The target is a CheW-like domain from Suttonella.

Target sequence: MSADVQADASPFQTLLHYAEMSRERREMRVNHGDYTDGYLAFNVSDDYYLIGMTQVLEVATDVGNITPLPFSPNWLLGLTSHRSEVYSVVDFGRFLGKKSRPTTGRQQIKNFILLRDVGQGYILKVDHVYGIRSCEIGLLQSQYGWIDGHAHMEEKDWMRINLANLVADTAFVQSIQ

Starting binder, which serves as the first template: MEIVRVTFTVDGDDIELTIDMSPDAARDFLRALGDEFREEADRTGDPSFRQIYIGLKVLAQNL

This is the structural model for those sequences.
Amino acid sequence: MSADVQADASPFQTLLHYAEMSRERREMRVNHGDYTDGYLAFNVSDDYYLIGMTQVLEVATDVGNITPLPFSPNWLLGLTSHRSEVYSVVDFGRFLGKKSRPTTGRQQIKNFILLRDVGQGYILKVDHVYGIRSCEIGLLQSQYGWIDGHAHMEEKDWMRINLANLVADTAFVQSIQ
Amino acid sequence: MEIVRVTFTVDGDDIELTIDMSPDAARDFLRALGDEFREEADRTGDPSFRQIYIGLKVLAQNL
Repeated sequence: MSADVQADASPFQTLLHYAEMSRERREMRVNHGDYTDGYLAFNVSDDYYLIGMTQVLEVATDVGNITPLPFSPNWLLGLTSHRSEVYSVVDFGRFLGKKSRPTTGRQQIKNFILLRDVGQGYILKVDHVYGIRSCEIGLLQSQYGWIDGHAHMEEKDWMRINLANLVADTAFVQSIQ
Repeated sequence: MEIVRVTFTVDGDDIELTIDMSPDAARDFLRALGDEFREEADRTGDPSFRQIYIGLKVLAQNL
């Protein structure tokens, strides 16, 4: 009868309890620095990515009006504002040179990941967001300077994005300027 | 009525919720629950609350 606690408490109180337990266990695990805040897992086409939760501000299906920029590449959709902050909206599939749209009537509403790096906001439009994962990251040398690790989980290979390197990548920077 | 089972991770722990609601009602429930944790995350700065908020929001979006 492991569910009695759940039956007696509201879902809110149950999750508060887990958050407190997680904080206490984080303090207990400090000796190795094993503890991470986790990664947001998402995909574009058949490529699977992780980005650190410390950089994720929001996940949304709508980001409002996007103001296109002149002379921008097709992957830079433009600018939008969210809660008084300006974000550059990036179609991540187009940036990667892929078709990011599903081809069936099962298409989910558009998925956007709102990110912040050193005071600048970015929104990645992606295909699907799977949720938060906790996993060990193996070091990886990639042809992309903004991929700095990987994990194998759920029968897939996931590539960790280094956001600072992504937004500093020459292809990314030259298209904004 | 379908039983909605959802799983998400908080600080390395997988948490499963079983919700006896239609998908539309479960979606609304998960959004409302997530909004409560967003308020707590904003108030406290505790990363666990933000992970719960984002996790619940993604679960609602994926129903």

Structures and outcomes alike are computed, not measured: each effect on binding is a prediction, drawn from how a structure prediction model scored the modelled interface.

### E36Q

The first variant carries the edit E36Q, on the binder's first helix. In the template, E36 lies against the aromatic ring of the target's F12.

Predicted affinity is about the same, so the starting binder remains the template. Q36 keeps the contact with F12. Nearby, the binder's D11 exchanges its salt bridge with the target's R26 for one with R29. E36 has no positively charged partner on the target, which probably explains why removing its charge costs so little.

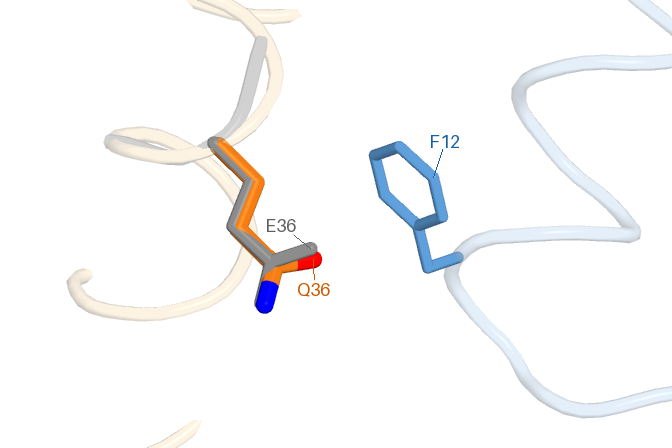
Close-up of E36Q beside the target's F12, with the old side chain in gray, the new one in orange and the target residue in blue. Only one of the repeated predictions is pictured each time, with dashes for its possible hydrogen bonds; the text goes by what most predictions agree on, which may be fewer bonds.

### V58T

The edit V58T falls on the binder's second helix. V58 sits against V59, V129 and G131 of the target, a mostly nonpolar patch.

This variant ranks better in the predictions and becomes the new template. T58 keeps its contacts with V129 and G131 but loses the one with V59. Elsewhere, D13 gains a salt bridge with the target's R29 and R50 gains contact with L57, while F8 and I15 both let go of L15. Threonine is close to valine in size, so it can fill much the same space, but the contacts do not clearly explain why it scores higher.

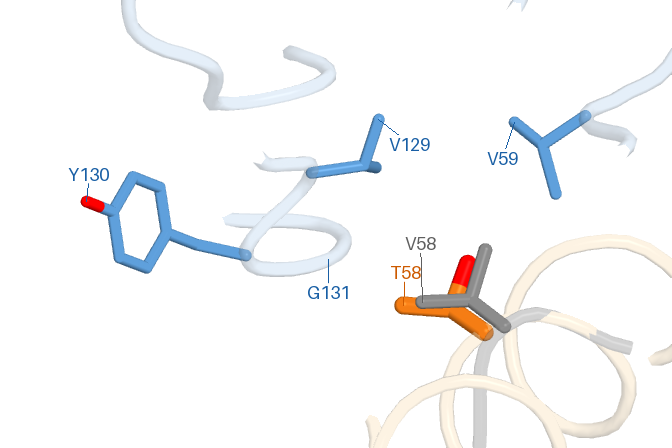
Close-up of V58T with the target's V59, V129, Y130 and G131.

### E16D + L17I

Two neighboring edits on the binder's second strand are made together. E16 only grazes S2, A3 and D4 near the start of the target chain, while L17 rests against V5.

Computed binding goes down, and the template stays as it was, with T58. D16 has no steady contact with the target. I17 leaves V5 and meets L15 instead, a residue that F8 now touches as well. Aspartate is shorter than glutamate, which may account for the lost contacts at position 16, but the pair cannot show which edit does the harm.

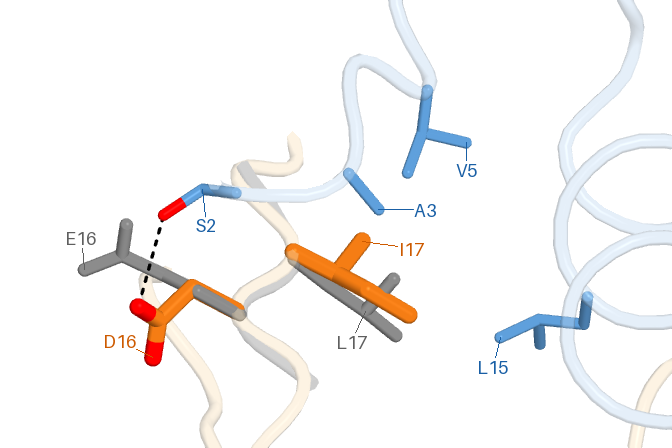
Close-up of E16D and L17I with the target's S2, A3, V5 and L15.

### Q61M

The edit Q61M sits near the end of the second helix. Q61 lies against the target's T61 and hydrogen-bonds to N111.

The variant ranks better by prediction, and M61 is carried forward in the template. The new side chain reaches V59, A60, T61, N111 and V129, a much broader contact than glutamine made, although the hydrogen bond to N111 is gone. K57 also comes to rest on A60. The likely reason is that methionine, long and nonpolar, suits a surface that includes two valines and an alanine.

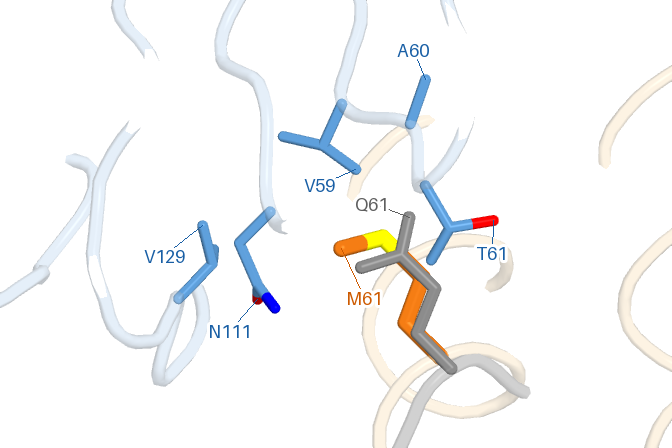
Close-up of Q61M with the target's V59, A60, T61, N111 and V129.

### E36V

Position 36 is edited again, this time to valine. In the current template, which carries T58 and M61, E36 still lies along the target's F12.

Predicted affinity is lower, and the template is unchanged. V36 makes only slight contact with F12. Around it, D13 loses its salt bridge with R29 and T9 comes away from I132, though L17 and F8 both gain contact with L15. Valine is shorter than either glutamate or glutamine, so it probably covers less of the F12 ring; glutamine, which kept that contact, scored level with glutamate in the starting binder.

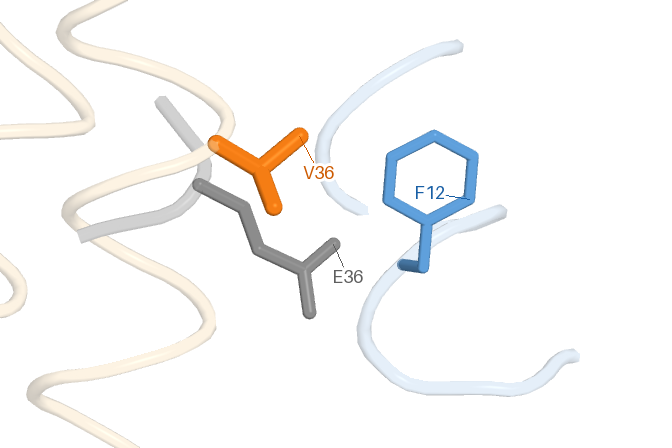
Close-up of E36V beside the target's F12.

### V10S + L17Q

This variant places polar side chains at two nonpolar positions. V10, on the first strand, has a marginal contact with the target's S22, and L17, on the second, rests against V5.

Computed binding goes down by a large margin, and the template stays. S10 makes a marginal contact with R25, and Q17 only skims P11 and T14. T9 loses I132, while D11 loses both its salt bridge with R26 and the hydrogen bond from its backbone to R29. Replacing nonpolar side chains with polar ones probably weakens the packing here, but the two edits are not separated.

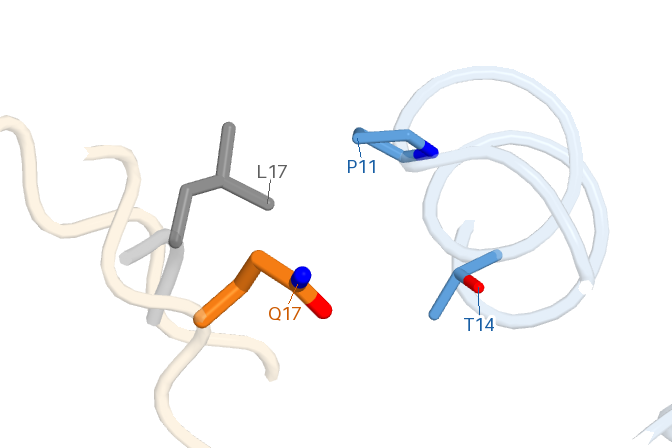
Close-up of L17Q with the target's P11 and T14, the old binder being laid onto the new pose.

### D35E + E36Q

Two adjacent edits on the first helix come together. D35 has no steady contact with the target, and E36 lies against F12.

The pair ranks better in the predictions, so E35 and Q36 join T58 and M61 in the template. E35 forms a salt bridge with the target's R83, while Q36 keeps its place on F12. N62 also gains a hydrogen bond to H128, and D13 gains contact with M1. Glutamate's extra length probably lets the acid reach the arginine. Even so, this variant alone cannot divide the gain between the two edits.

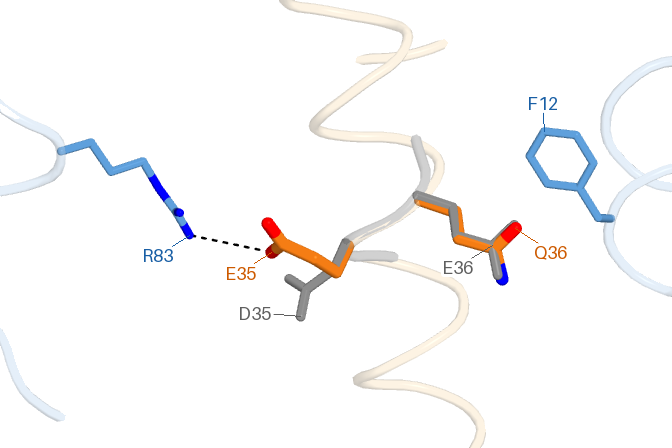
Close-up of D35E and E36Q with the target's F12 and R83.

### E16P + I54V

One edit is on the second strand and the other on the second helix. E16 touches S2 and pairs with A3 through a backbone-to-backbone hydrogen bond. I54 fills a pocket lined by M53, V56, E58, V59 and I132 of the target.

Predicted affinity is lower, and the template holds. P16 has no steady contact with the target. V54 still meets M53, V56 and V59 but no longer E58 or I132. D13 also loses its salt bridge with R29. Proline fits poorly into strand pairing and valine is smaller than isoleucine, so either edit could contribute to the loss.

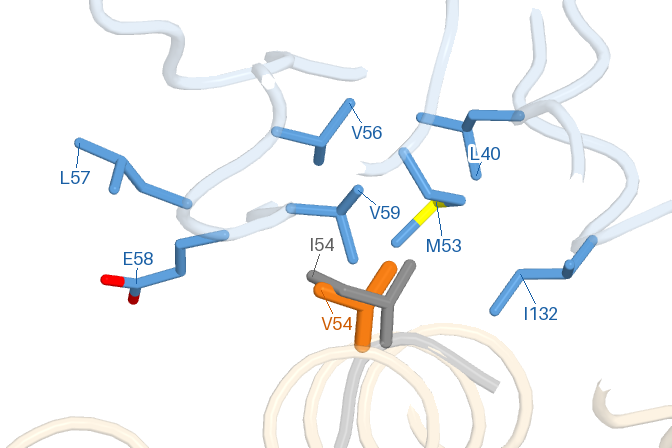
Close-up of I54V with the target's L40, M53, V56, L57, E58, V59 and I132.

### Q51E

The edit Q51E, on the second helix, changes charge while hardly changing size. Q51 rests against the target's I132.

The variant ranks worse by prediction, leaving the template as it was. E51 forms a salt bridge with R26 and gives up I132. Meanwhile D11 loses its own salt bridge with R26, though it gains others with R25 and R29, and T9 also loses I132. A likely reading is that the new charge pulls the side chain away from a nonpolar neighbor toward an arginine that already had an acidic partner.

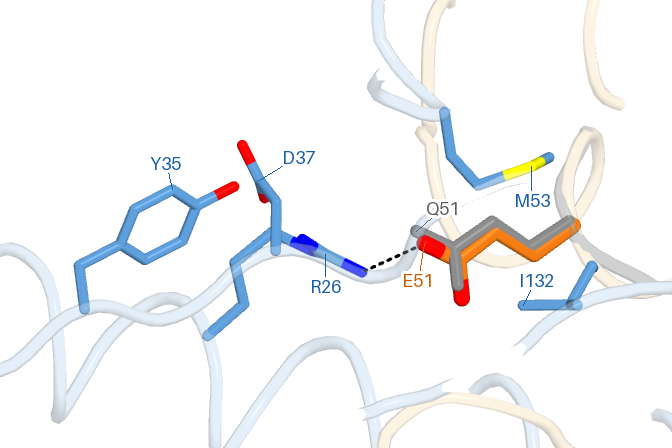
Close-up of Q51E with the target's R26, Y35, D37, M53 and I132.

### G55D

Here the edit is G55D, in the middle of the second helix. G55 has only a marginal contact with the target's I132.

Computed binding falls sharply, and the template is retained. The model does not settle on a reliable placement for this variant, so its contacts cannot be read. Glycine has no side chain beyond a hydrogen, and a larger, charged group close to I132 may simply lack a suitable space.

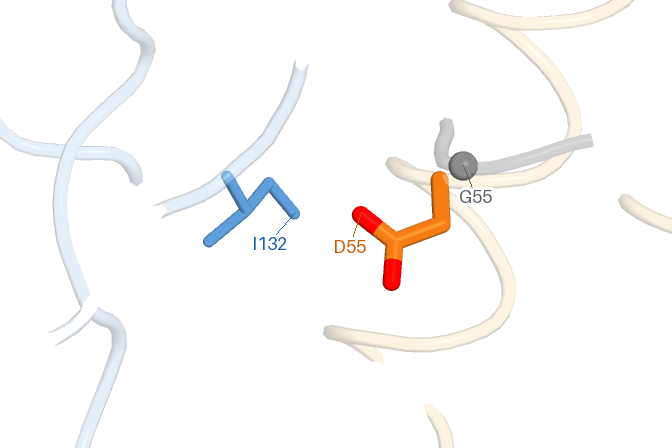
Close-up of G55D beside the target's I132.

### E35D

This edit shortens the acid at position 35 while leaving Q36 in place. In the template, E35 makes a salt bridge with the target's R83.

Predicted affinity is lower, so E35 stays in the template. D35 has no steady contact with the target, and D13 loses M1. The two acids carry the same charge, so the difference probably lies in reach. Because only position 35 changes, the result also supports a real contribution from E35 to the earlier paired gain.

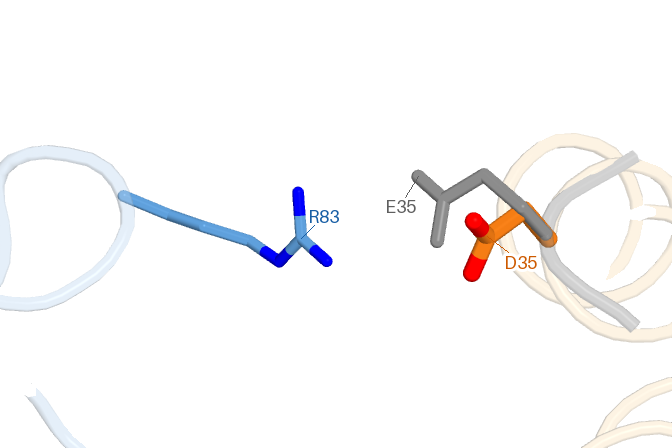
Close-up of E35D beside the target's R83.

### D14E + K57S

These edits lie far apart in the binder's sequence. D14, on the second strand, shares a backbone-to-backbone hydrogen bond with M1. K57, on the second helix, lies against V59 and hydrogen-bonds through its side chain to that residue's backbone.

The variant ranks about level with the template, which does not change. E14 lightly touches M1 and S2, and S57 has little contact with V59. M61 gains V129, while F29 loses V5 and I54 loses E58. The contacts at both edited positions thin out without a predicted cost, which suggests that neither is critical.

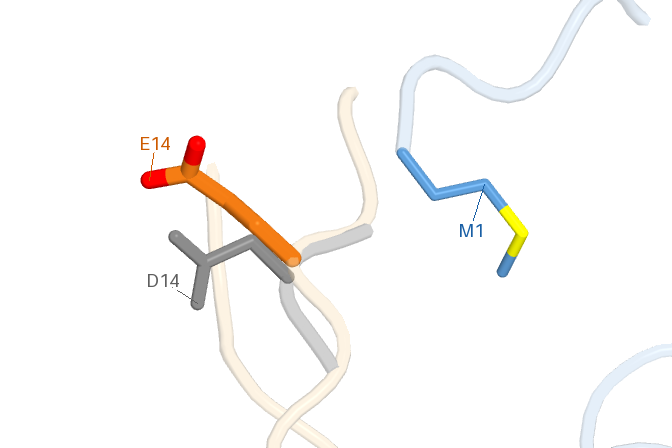
Close-up of D14E beside the target's M1.

### K57S

The serine edit is now made alone. K57 has the same two contacts with V59 as before: packing, and a hydrogen bond to its backbone.

Predicted affinity again shows no real change, and K57 remains in the template. S57 hardly meets V59, M61 gains V129, and D13 loses M1. The backbone hydrogen bonds from D14 to M1 and from E16 to A3 also disappear. Lysine's contacts with V59 therefore appear to add little to the computed binding.

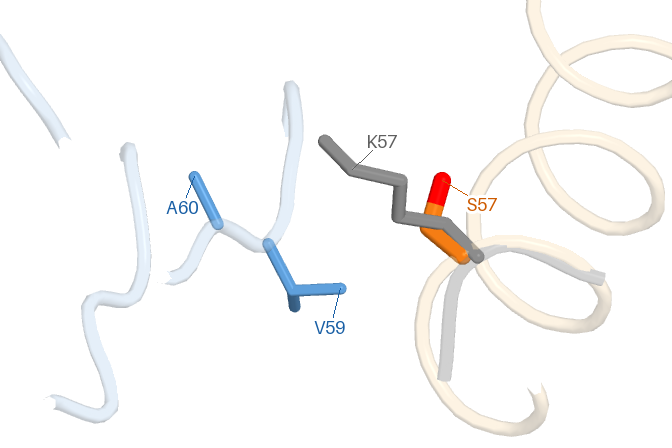
Close-up of K57S with the target's V59 and A60.

### K57L

Leucine now takes the place of K57, whose contacts with V59 are those already described.

This time computed binding goes down, and the template keeps its lysine. L57 still sits against V59, and M61 gains V129, but D13 loses M1 and F29 loses V5. The missing hydrogen bond is not a sufficient explanation, since serine lost it too and scored level. The contacts leave the drop unexplained.

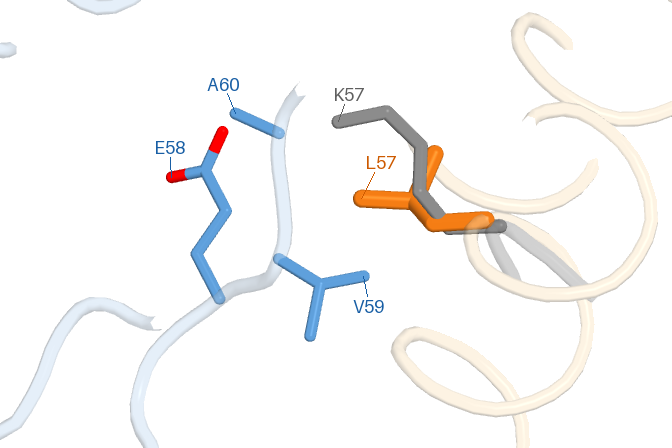
Close-up of K57L with the target's E58, V59 and A60.

### T18L

The edit T18L lies on the second strand, where T18 shares a backbone-to-backbone hydrogen bond with the target's V5.

The variant ranks far worse in the predictions, and the template stands. L18 has no steady contact with the target. The strand's other backbone hydrogen bonds, from D14 to M1 and from E16 to A3, are lost as well. Leucine's greater bulk may disturb this edge, but losing the D14 and E16 bonds cannot be the whole story, because K57S lost both at no predicted cost.

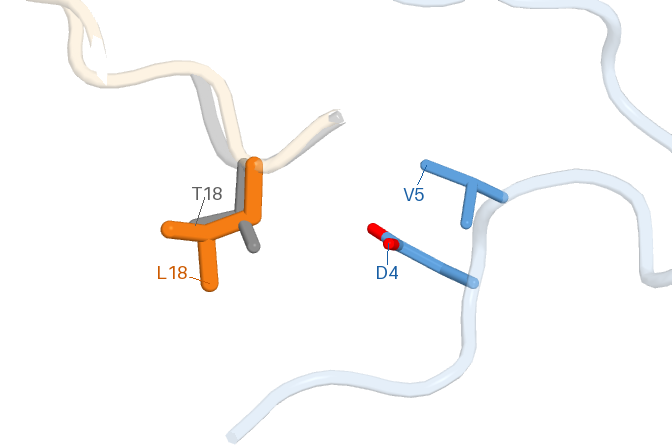
Close-up of T18L with the target's D4 and V5.

### D20E

The edit D20E lengthens an acid in a loop. D20 comes only lightly into contact with the target's Q6.

Predicted affinity hardly moves, and the template is kept. E20 has no steady contact with the target, and D13 loses M1. The original contact was slight and the charge is unchanged, so a small effect is unsurprising.

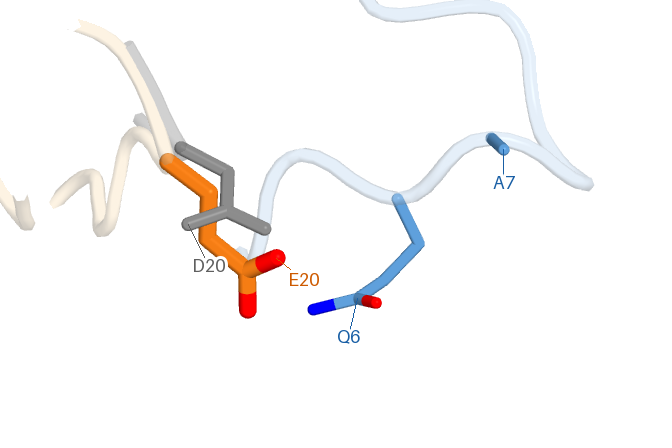
Close-up of D20E with the target's Q6 and A7.

### F37T + P47K

The last variant edits both helices. F37, on the first, is set among F12, L15 and L16 of the target. P47, at the start of the second, lightly touches R26.

Computed binding goes down, and the template is unchanged. T37 makes only faint contact with F12 and L15, and K47 lies near R26 and D37. F29 loses V5, R50 loses L57 and I54 loses E58. Threonine is much smaller than phenylalanine and lacks its ring, a likely source of the loss, though K47 also brings positive charge near an arginine and may share the blame.

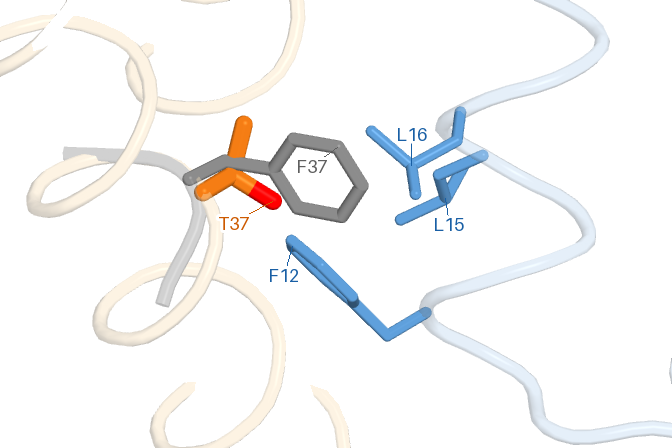
Close-up of F37T with the target's F12, L15 and L16.

### The best design

The best-ranked design is therefore the template that carries V58T, Q61M, D35E and E36Q. Its predicted affinity is far higher than that of the starting binder, and its modelled interface is confident.

Best design: MEIVRVTFTVDGDDIELTIDMSPDAARDFLRALGEQFREEADRTGDPSFRQIYIGLKTLAMNL

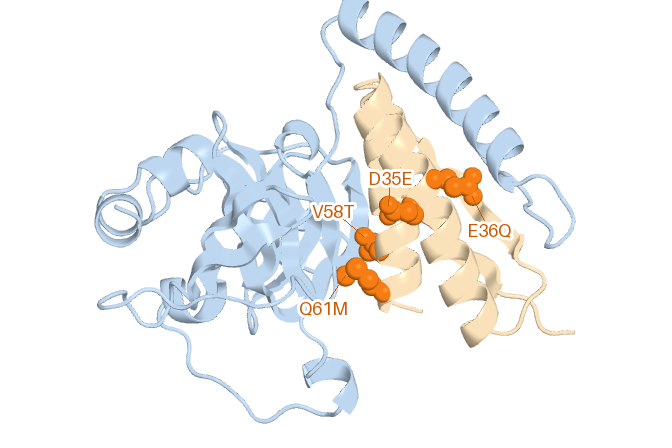
The whole complex, with the target in pale blue, the binder in pale orange and the side chains that differ from the starting binder as orange spheres.

### What this target wants from a binder

The predictions favor a second helix that is largely nonpolar where it meets the target's strands. Position 61 gains from a long, nonpolar methionine across V59 to T61 and N111. Position 58 favors threonine over valine, for reasons the contacts leave open. Position 51 is better neutral, as glutamine against I132, than acidic, and position 55 should stay glycine rather than aspartate. Position 57 tolerates serine but not leucine.

On the first helix, position 35 wants an acid long enough to reach R83: glutamate, not aspartate. Position 36 needs length against F12, where glutamate and glutamine score alike in the starting binder and valine falls short. F37 fills a nonpolar site formed by F12, L15 and L16, and a small polar replacement is best avoided, though that evidence comes from a paired edit.

On the second strand, T18 should not become leucine. L17 looks worth keeping nonpolar, and E16 and I54 worth leaving alone, but these positions were changed only in pairs. Positions 14 and 20 accept either acid with little predicted effect. The acids D11 and D13 face a cluster of arginines, R25, R26 and R29, and suit it by charge, although neither was edited directly.